# Nanobody edits against SecD

The starting design is a nanobody (VHH) of 126 residues, and modelling does not settle on any one way for it to sit on its target. That target is the bacterial preprotein translocase subunit SecD, and the sequence used may be only one domain of it.

Target sequence: MKPHDILPDDTNSVVLDGVTVRKGTVGAFIVNARALADEGSDTAARAAALEDALALVPAMERLGVFDVFRISDESLAAAVAAVRDR

Starting nanobody: QVQLVESGGGLVQAGGSLRLSCAASGRPLFYYTVGWFRQAPGKEREIVGAITIAGSSTYYADSVRGRVTISRDYAQNTVYLQMNSLKPEDTAVYYCAAGIRYSRDIGTRPEDYDYWGQGTQVTVSS

A model of the two together, with the target as the first chain:
């Protein structure tokens, strides 16, 4: 299975079990996770990165990301686990 | 585990203002949506308002809308509830609560929150 079999090149999103999944969801989560981990950056920017990362969790769950991968940052992993359990 | 302590309550005349503070220890409030609730004698605990992790969304109950403002101070690990134009019906114990939710999913019910302070009394006299 190739990337375009999951999300065609001319499509920006799909709906999986009532959740809209956009192109770049996993990439955006990674960018936000790295921004959150940058303790030298502004706290407001780190808060926005956390907020944006957590908002992507429903889409990532529909993709099956957490069935295959684990988040290496323990604090972020705990926050994601708490959101998923709700 | 986060521990929450409310402060700033007291006796105030109708039309007055108070600023309540919710300070956290143990863990940063940074990871939590924060809600303010209140409970008058003989009534159920009700939401006053809530703020998301980044402050991108706020919620205020109809009974207080226009009179209260919630804000966050990340450096002091504190969330504030500014209350203006206070009325006798605002008399209650005010509680700070914290929960992990989708950052844009503001919970309005007590069961949406995992951690609670012990409360601070606000009494508004005529």

Every structure and binding effect described here is a computational prediction, not a measurement. Residues are numbered sequentially along each chain, not by an antibody scheme. All edits are to the nanobody, and each trial is built on and compared with the parent, the best design up to that point.

## Trial 1: Ala54 to Asn, Ser103 to Met

Ala54 in CDR2 gains a polar amide, and Ser103 in CDR3 becomes a long, nonpolar methionine. With the parent's placement uncertain, neither old residue has known contacts. The pair is predicted to impair binding. The variant has no dependable placement either, so contacts cannot explain the loss, and both edits are dropped.

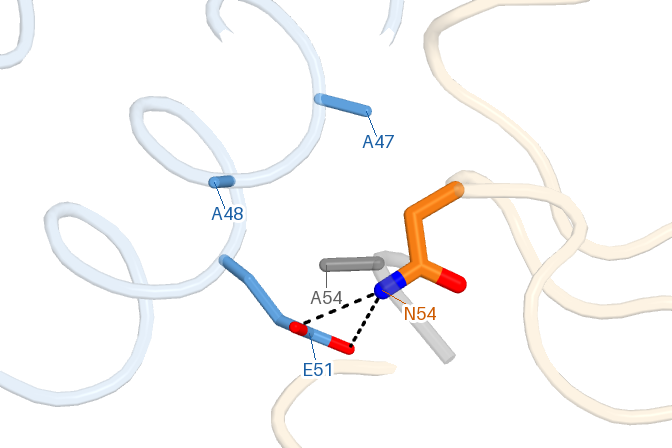
Ala54 to Asn beside target Ala47, Ala48 and Glu51, with the old side chain in gray, the new one in orange and target residues in blue. Only one of the repeated predictions is pictured each time, with dashes for its possible hydrogen bonds; the discussion ignores those that don't recur across predictions.

## Trial 2: Asp112 to Tyr

An aromatic ring replaces the acid of Asp112, a CDR3 residue with no assignable partner in the parent. Predicted binding is essentially unchanged. Tyr112 makes no lasting contact with the target, which may be why the ring adds nothing. The parent keeps Asp112.

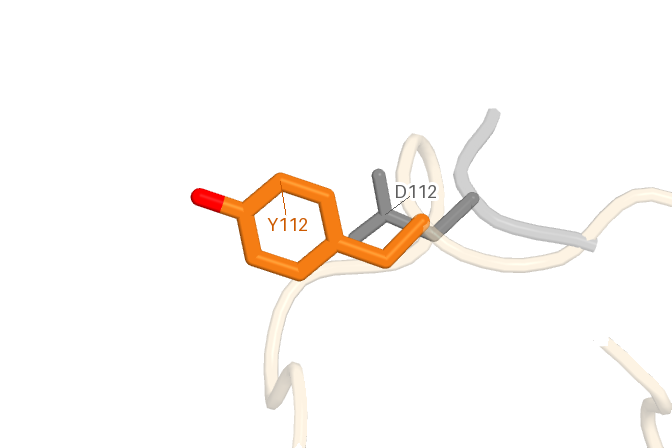
Asp112 to Tyr, with no target residue near enough to draw.

## Trial 3: Ile53 to Val

This edit trims one carbon from Ile53 in CDR2, whose contacts are also undefined. The predicted effect is negative. The variant's position on the target remains unresolved, leaving no structural explanation, and Ile53 stays.

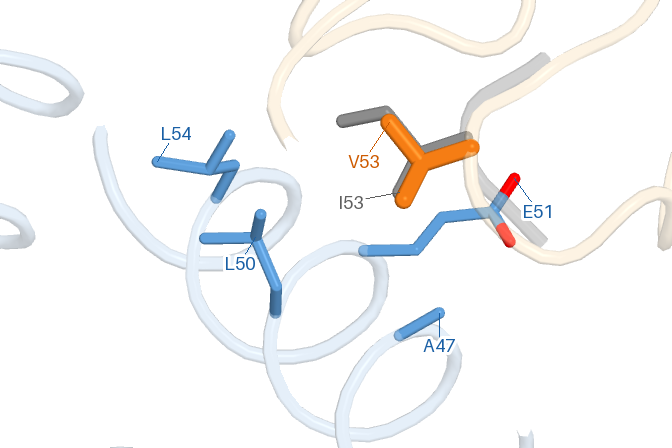
Ile53 to Val with target Ala47, Leu50, Glu51 and Leu54.

## Trial 4: Ser103 to Arg

Ser103, still without a known partner, becomes a long, positively charged arginine. The edit is predicted to destabilize the complex and is discarded. Again there is no reliable arrangement from which to read a cause.

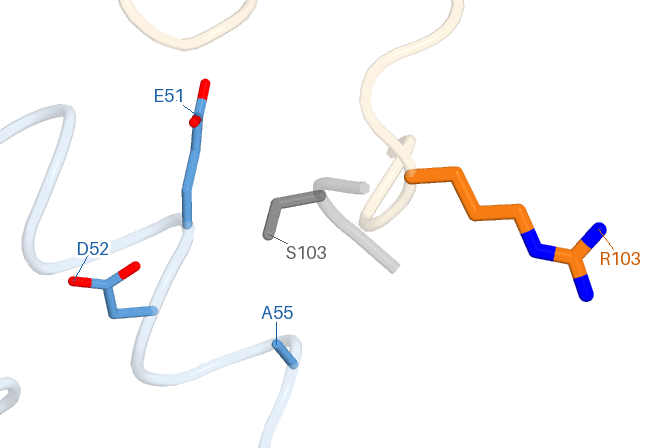
Ser103 to Arg with target Glu51, Asp52 and Ala55.

## Trial 5: Ile100 to Pro, Arg101 to Tyr

Two neighbors in CDR3 change together, neither with established contacts. Proline restricts the backbone at position 100, and tyrosine replaces a flexible, charged chain at 101. Predicted binding is much stronger, and this design becomes the parent.

The nanobody now has a well-defined seat. Pro100 rests against target Ala82 and Arg84. Tyr101 lies against target Glu51, Leu54, Ala55 and Val83, and its backbone hydrogen-bonds to the backbone of target Arg84. The ring probably suits this largely nonpolar patch between a helix and the target's C-terminal tail, while proline may hold the loop in a fitting shape. This trial cannot divide the credit between them.

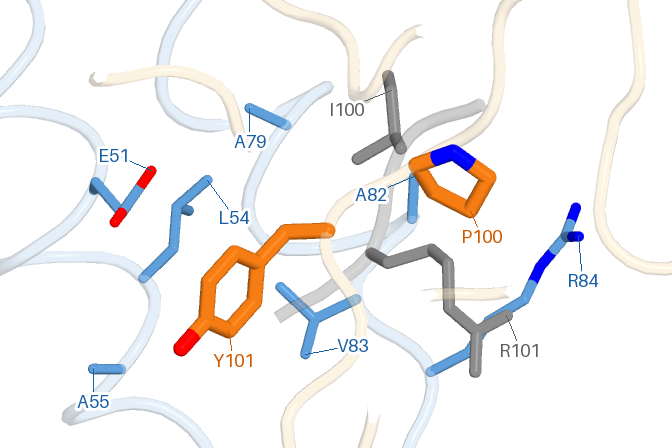
Ile100 to Pro and Arg101 to Tyr with target Glu51, Leu54, Ala55, Ala79, Ala82, Val83 and Arg84.

## Trial 6: Thr52 to Gly

Thr52 in CDR2 hydrogen-bonds to target Glu51, and glycine removes its side chain entirely. The edit is predicted to destabilize the complex severely. The variant has no settled place on the target. Losing a hydroxyl that suits the glutamate is a likely cause, and glycine may also loosen the loop. Thr52 is retained.

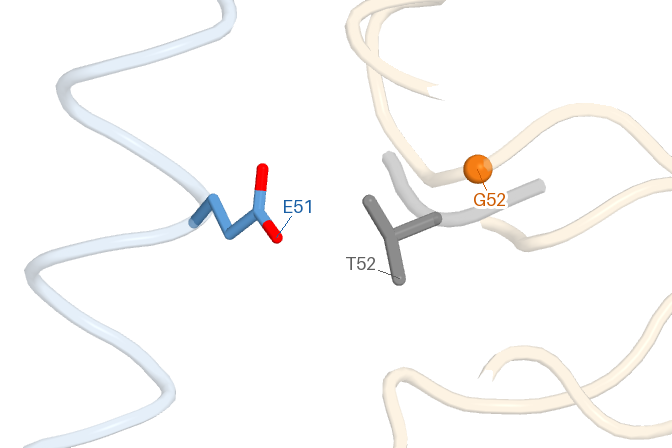
Thr52 to Gly with target Glu51.

## Trial 7: Tyr102 to Trp, Asp112 to Ser

Both positions are in CDR3. In the parent, Tyr102 hydrogen-bonds to target Arg84 and lies against it and Arg86, while Asp112 forms a salt bridge with target Arg86. Together, the edits are predicted to impair binding, and neither is kept.

Trp102 touches only target Arg86, and Ser112 reaches that residue through a backbone hydrogen bond in place of the salt bridge. Pro100 and Tyr101 lose their links to target Arg84, and Ser103 leaves target Pro58. New contacts, Ile53 with target Ala47 and Pro100 with target Arg86, apparently do not compensate. A poorer hold on the tail is the likely problem, though either edit could be responsible.

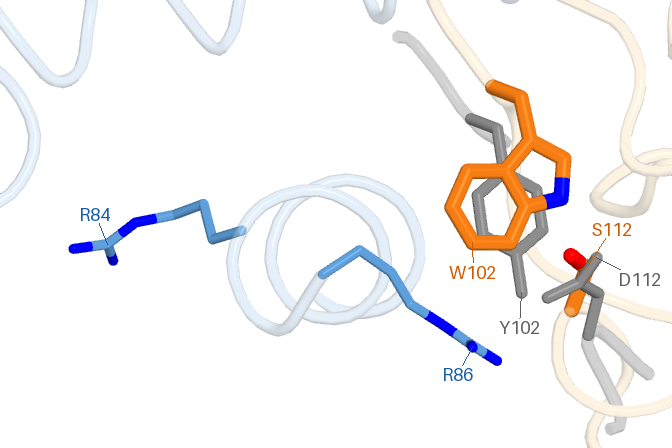
Tyr102 to Trp and Asp112 to Ser with target Arg84 and Arg86.

## Trial 8: Arg109 to Glu

Arg109 in CDR3 sits close to another positive charge, target Arg86, and glutamate reverses its sign. The predicted effect is about neutral. Glu109 finds no consistent partner on the target, so no salt bridge results, and the original repulsion probably costs little. Arg109 remains in the parent.

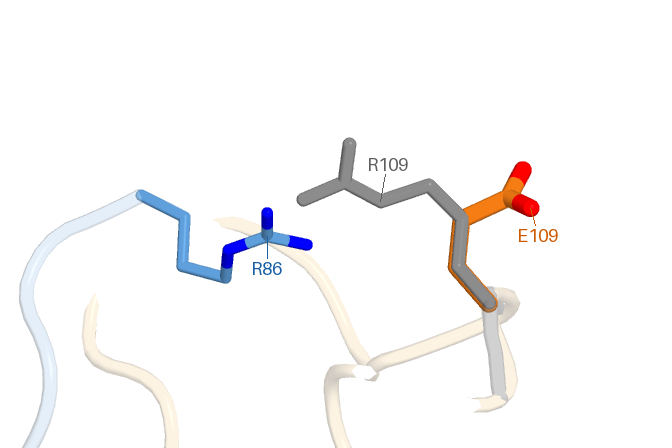
Arg109 to Glu with target Arg86.

## Trial 9: Tyr31 to Leu, Ala54 to Ile

Tyr31 in CDR1 touches target Leu50 and Ser75. Ala54 in CDR2 nestles against target Ala47, Ala48 and Glu51, with a backbone hydrogen bond to that glutamate. With leucine and isoleucine in their places, predicted binding is far weaker, and the parent stands.

The model no longer places the nanobody reliably. Leucine may cover less surface than the ring, or isoleucine may be too bulky so close to the target helix. Position 54 has now been enlarged twice, but always alongside another edit, so crowding is only a possibility.

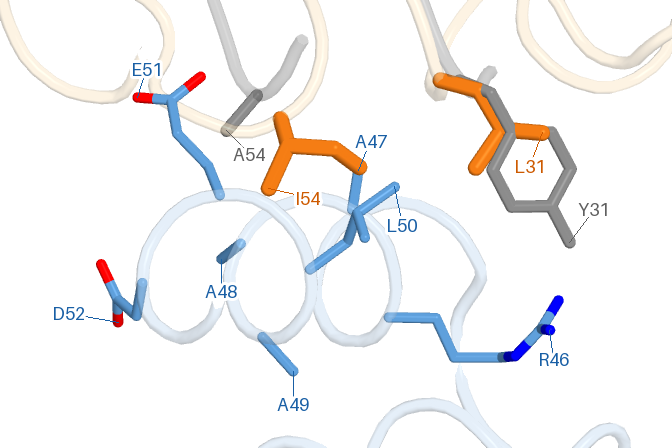
Tyr31 to Leu and Ala54 to Ile, with the variant overlaid on the parent's pose and target residues Arg46 through Asp52 drawn.

## Trial 10: Tyr102 to Asp

A short acid replaces Tyr102, the CDR3 ring that lies against target Arg84 and Arg86 and hydrogen-bonds to the former. The predicted effect is strongly negative, so Tyr102 stays.

Asp102 only grazes target Arg86. Pro100 loses target Arg84, and Tyr101 loses both target Val83 and its backbone bond to target Arg84. An acid might seem a natural partner for two arginines, but this site appears to favor a ring that can lie along their side chains. Since the tryptophan variant also lets go of target Arg84, tyrosine's particular size and shape may matter.

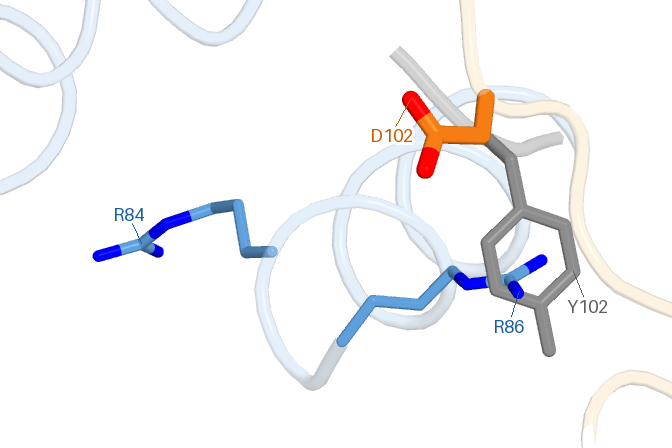
Tyr102 to Asp with target Arg84 and Arg86.

## Trial 11: Tyr101 to Lys

Lysine replaces Tyr101, which covers target Glu51, Leu54, Ala55 and Val83 and pairs its backbone with target Arg84. This single edit is predicted to impair binding greatly and is not carried forward.

The defined binding arrangement disappears. Although lysine could in principle pair with target Glu51, a thin, charged chain is probably a poor cover for the nonpolar residues around it. Pro100 is still present, so proline is not sufficient to hold the modelled interface together.

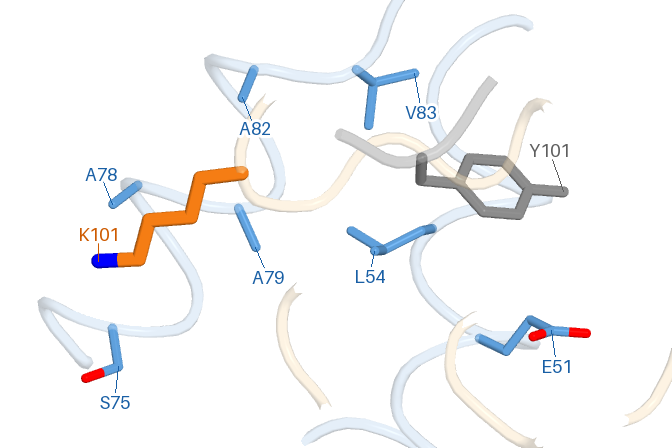
Tyr101 to Lys, with the variant overlaid on the parent's pose, among target Glu51, Leu54, Ser75, Ala78, Ala79, Ala82 and Val83.

## Trial 12: Arg104 to Gly

Arg104 in CDR3 rests against target Arg86, and this edit strips away its side chain. Predicted binding is weaker, so Arg104 is kept.

Gly104 has no persistent target contact. Ile53 picks up target Ala47 and Asp114 forms a salt bridge with target Arg86. However, Pro100 loses target Arg84, Tyr101 loses target Ala55, and Arg27 loses a hydrogen bond to the backbone of target Ser75. The long side chain may help seat CDR3 on the tail despite the like charges.

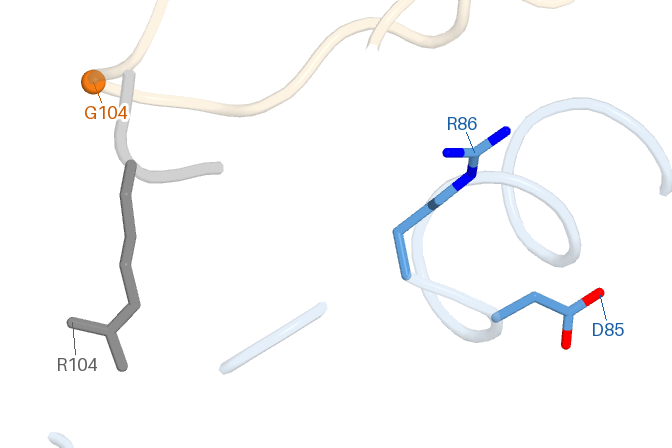
Arg104 to Gly with target Asp85 and Arg86.

## Trial 13: Tyr31 to Trp

Tyr31, the CDR1 residue against target Leu50 and Ser75, becomes a larger aromatic. The edit is predicted to stabilize the complex, and the variant becomes the parent.

Trp31 keeps both contacts and adds target Leu36, Leu76 and Ala79. Its double ring probably fills this leucine-rich patch between helices more completely. Elsewhere, Ile53 gains contact with target Ala47 and Glu51, and Arg104 gains a backbone-to-backbone hydrogen bond with target Arg86. These gains appear to outweigh the lost hydrogen bonds from Arg27 to target Ser75 and from Tyr102 to target Arg84, along with Ser103's contact with target Pro58.

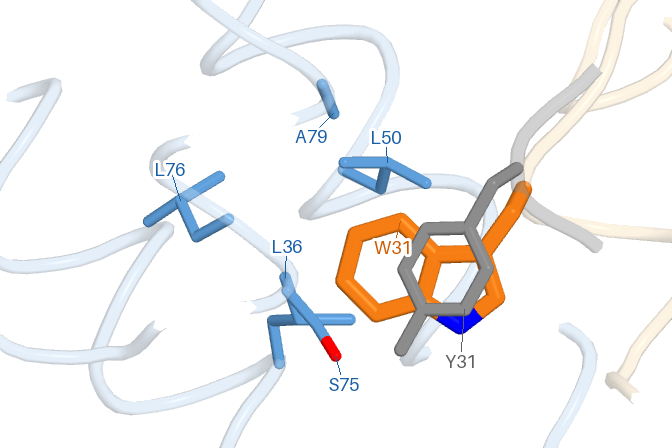
Tyr31 to Trp with target Leu36, Leu50, Ser75, Leu76 and Ala79.

## Trial 14: Ile53 to Ala, Tyr101 to Arg

Ile53 in CDR2 lies on target Ala47, Leu50 and Glu51, with a backbone hydrogen bond to the last. Tyr101, which here reverts to the starting arginine, still covers target Glu51, Leu54, Ala55 and Val83 and bonds to the backbone of target Arg84. The pair is predicted to destabilize the complex greatly, and both edits are dropped.

No clear placement survives. Each edit removes nonpolar surface from beside the same target helix. Their shares cannot be separated, but the result agrees with the earlier predicted losses from valine at 53 and lysine at 101.

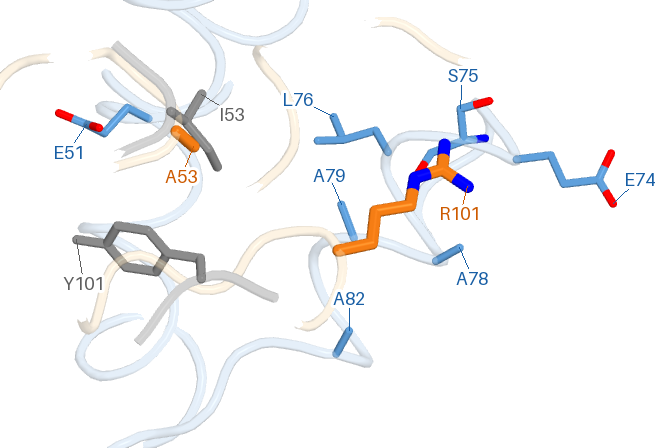
Ile53 to Ala and Tyr101 to Arg, with the variant overlaid on the parent's pose, near target Glu51, Glu74, Ser75, Leu76, Ala78, Ala79 and Ala82.

## Trial 15: Pro100 to Leu, Tyr101 to Arg

Pro100 touches target Ala82 and Arg84, and Tyr101 bridges the helix around target Leu54 and the tail at Val83 and Arg84. With leucine and arginine substituted, predicted binding is much weaker, and the parent is unchanged.

Leu100 keeps target Ala82 and makes a backbone hydrogen bond to target Arg86. Arg101 holds none of the tyrosine's contacts and sits near the like charge of target Arg86. Tyr102 shifts from target Arg84 to Val83, and Ser103 loses its hydrogen bonds to the backbone of target Arg84. CDR3 seems to have slipped along the tail. Losing the ring could account for this, so proline's own contribution remains unknown.

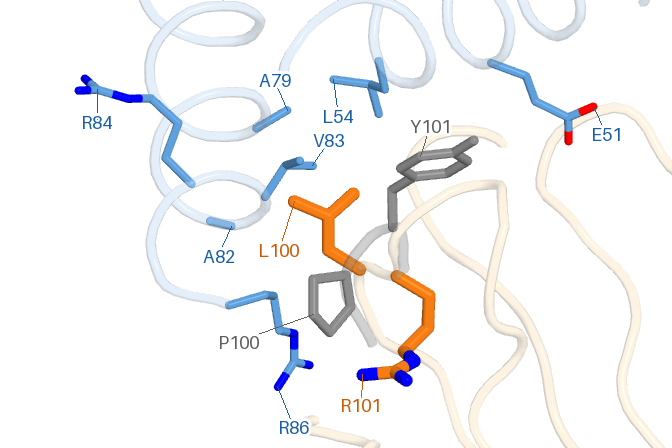
Pro100 to Leu and Tyr101 to Arg with target Glu51, Leu54, Ala79, Ala82, Val83, Arg84 and Arg86.

## Trial 16: Gly55 to Ala, Arg104 to Ser

Gly55 in CDR2 just brushes target Glu51. Arg104 in this parent forms a salt bridge with target Asp85, rests against target Arg86 and hydrogen-bonds to it backbone to backbone. The predicted effect of the two edits is large and negative, and neither is adopted.

Ala55 still scarcely meets target Glu51, and Ser104 only skims target Arg86. Arg27 gains a hydrogen bond to target Ser75, but Trp31 loses target Ala79, Thr52 its bond to target Glu51, and Ile53 target Ala47. Shortening Arg104 probably contributes, as with glycine earlier, though the added methyl at 55 may also disturb CDR2.

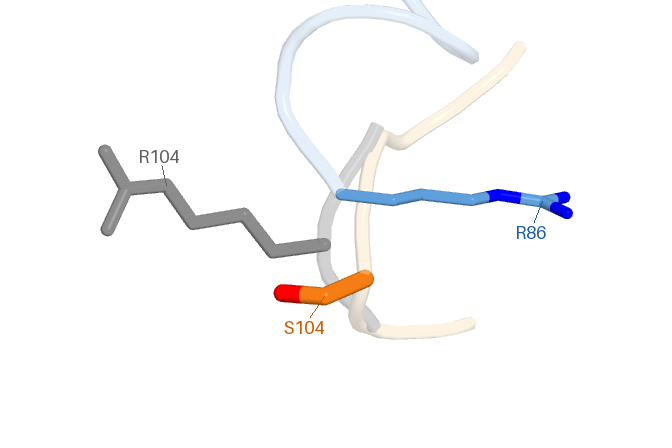
Arg104 to Ser beside target Arg86, with the parent overlaid on the variant's pose.

## The resulting design

The best design overall comes from trial 13 and carries Tyr31 to Trp, Ile100 to Pro and Arg101 to Tyr. Its predicted binding is far stronger than that of the start, and its interface is modelled with confidence.

Final nanobody: QVQLVESGGGLVQAGGSLRLSCAASGRPLFWYTVGWFRQAPGKEREIVGAITIAGSSTYYADSVRGRVTISRDYAQNTVYLQMNSLKPEDTAVYYCAAGPYYSRDIGTRPEDYDYWGQGTQVTVSS

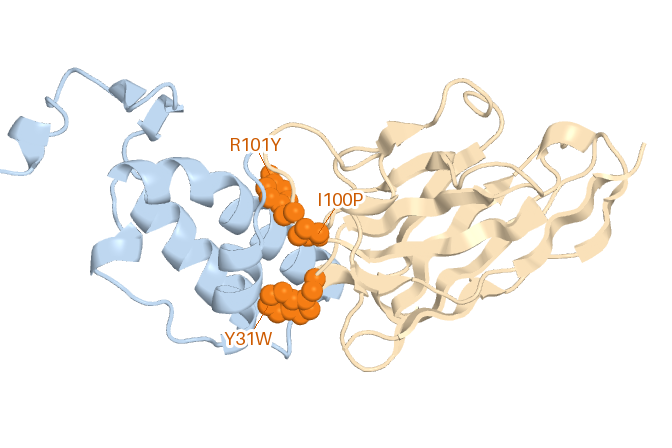
The whole final complex, with the target in pale blue, the nanobody in pale orange and the side chains that differ from the start as orange spheres.

## What this target wants from a binder

On the target's helices, the predictions favor broad nonpolar side chains: tryptophan at nanobody position 31, tyrosine at 101 and isoleucine at 53. Phe30 extends this cover across target Leu36, Thr43, Arg46, Ala47 and Leu50, and framework Tyr74 meets target Thr43, Ala44 and Ala47, though neither was varied. Target Glu51 is best served by hydrogen-bond donors, here the side chains of Thr52 and Ser56 and the backbones of Ile53 and Ala54.

Along the target's tail, the predictions favor a CDR3 that pairs backbone to backbone, through Tyr101 and Ser103 to target Arg84 and through Arg104 and Asp105 to target Arg86. Pro100 and Tyr102 lie against the tail, and the nanobody's Arg104 and Asp112 form salt bridges with target Asp85 and Arg86, respectively.

The predictions disfavor positive charge at nanobody position 101, an acid at 102, and shorter side chains at 52, 53 and 104. More tentatively, they favor keeping 54, 55 and 103 small. Charge matching alone is a poor guide here: reversing Arg109 brings no predicted gain, whereas both improvements include an aromatic ring placed on a nonpolar patch.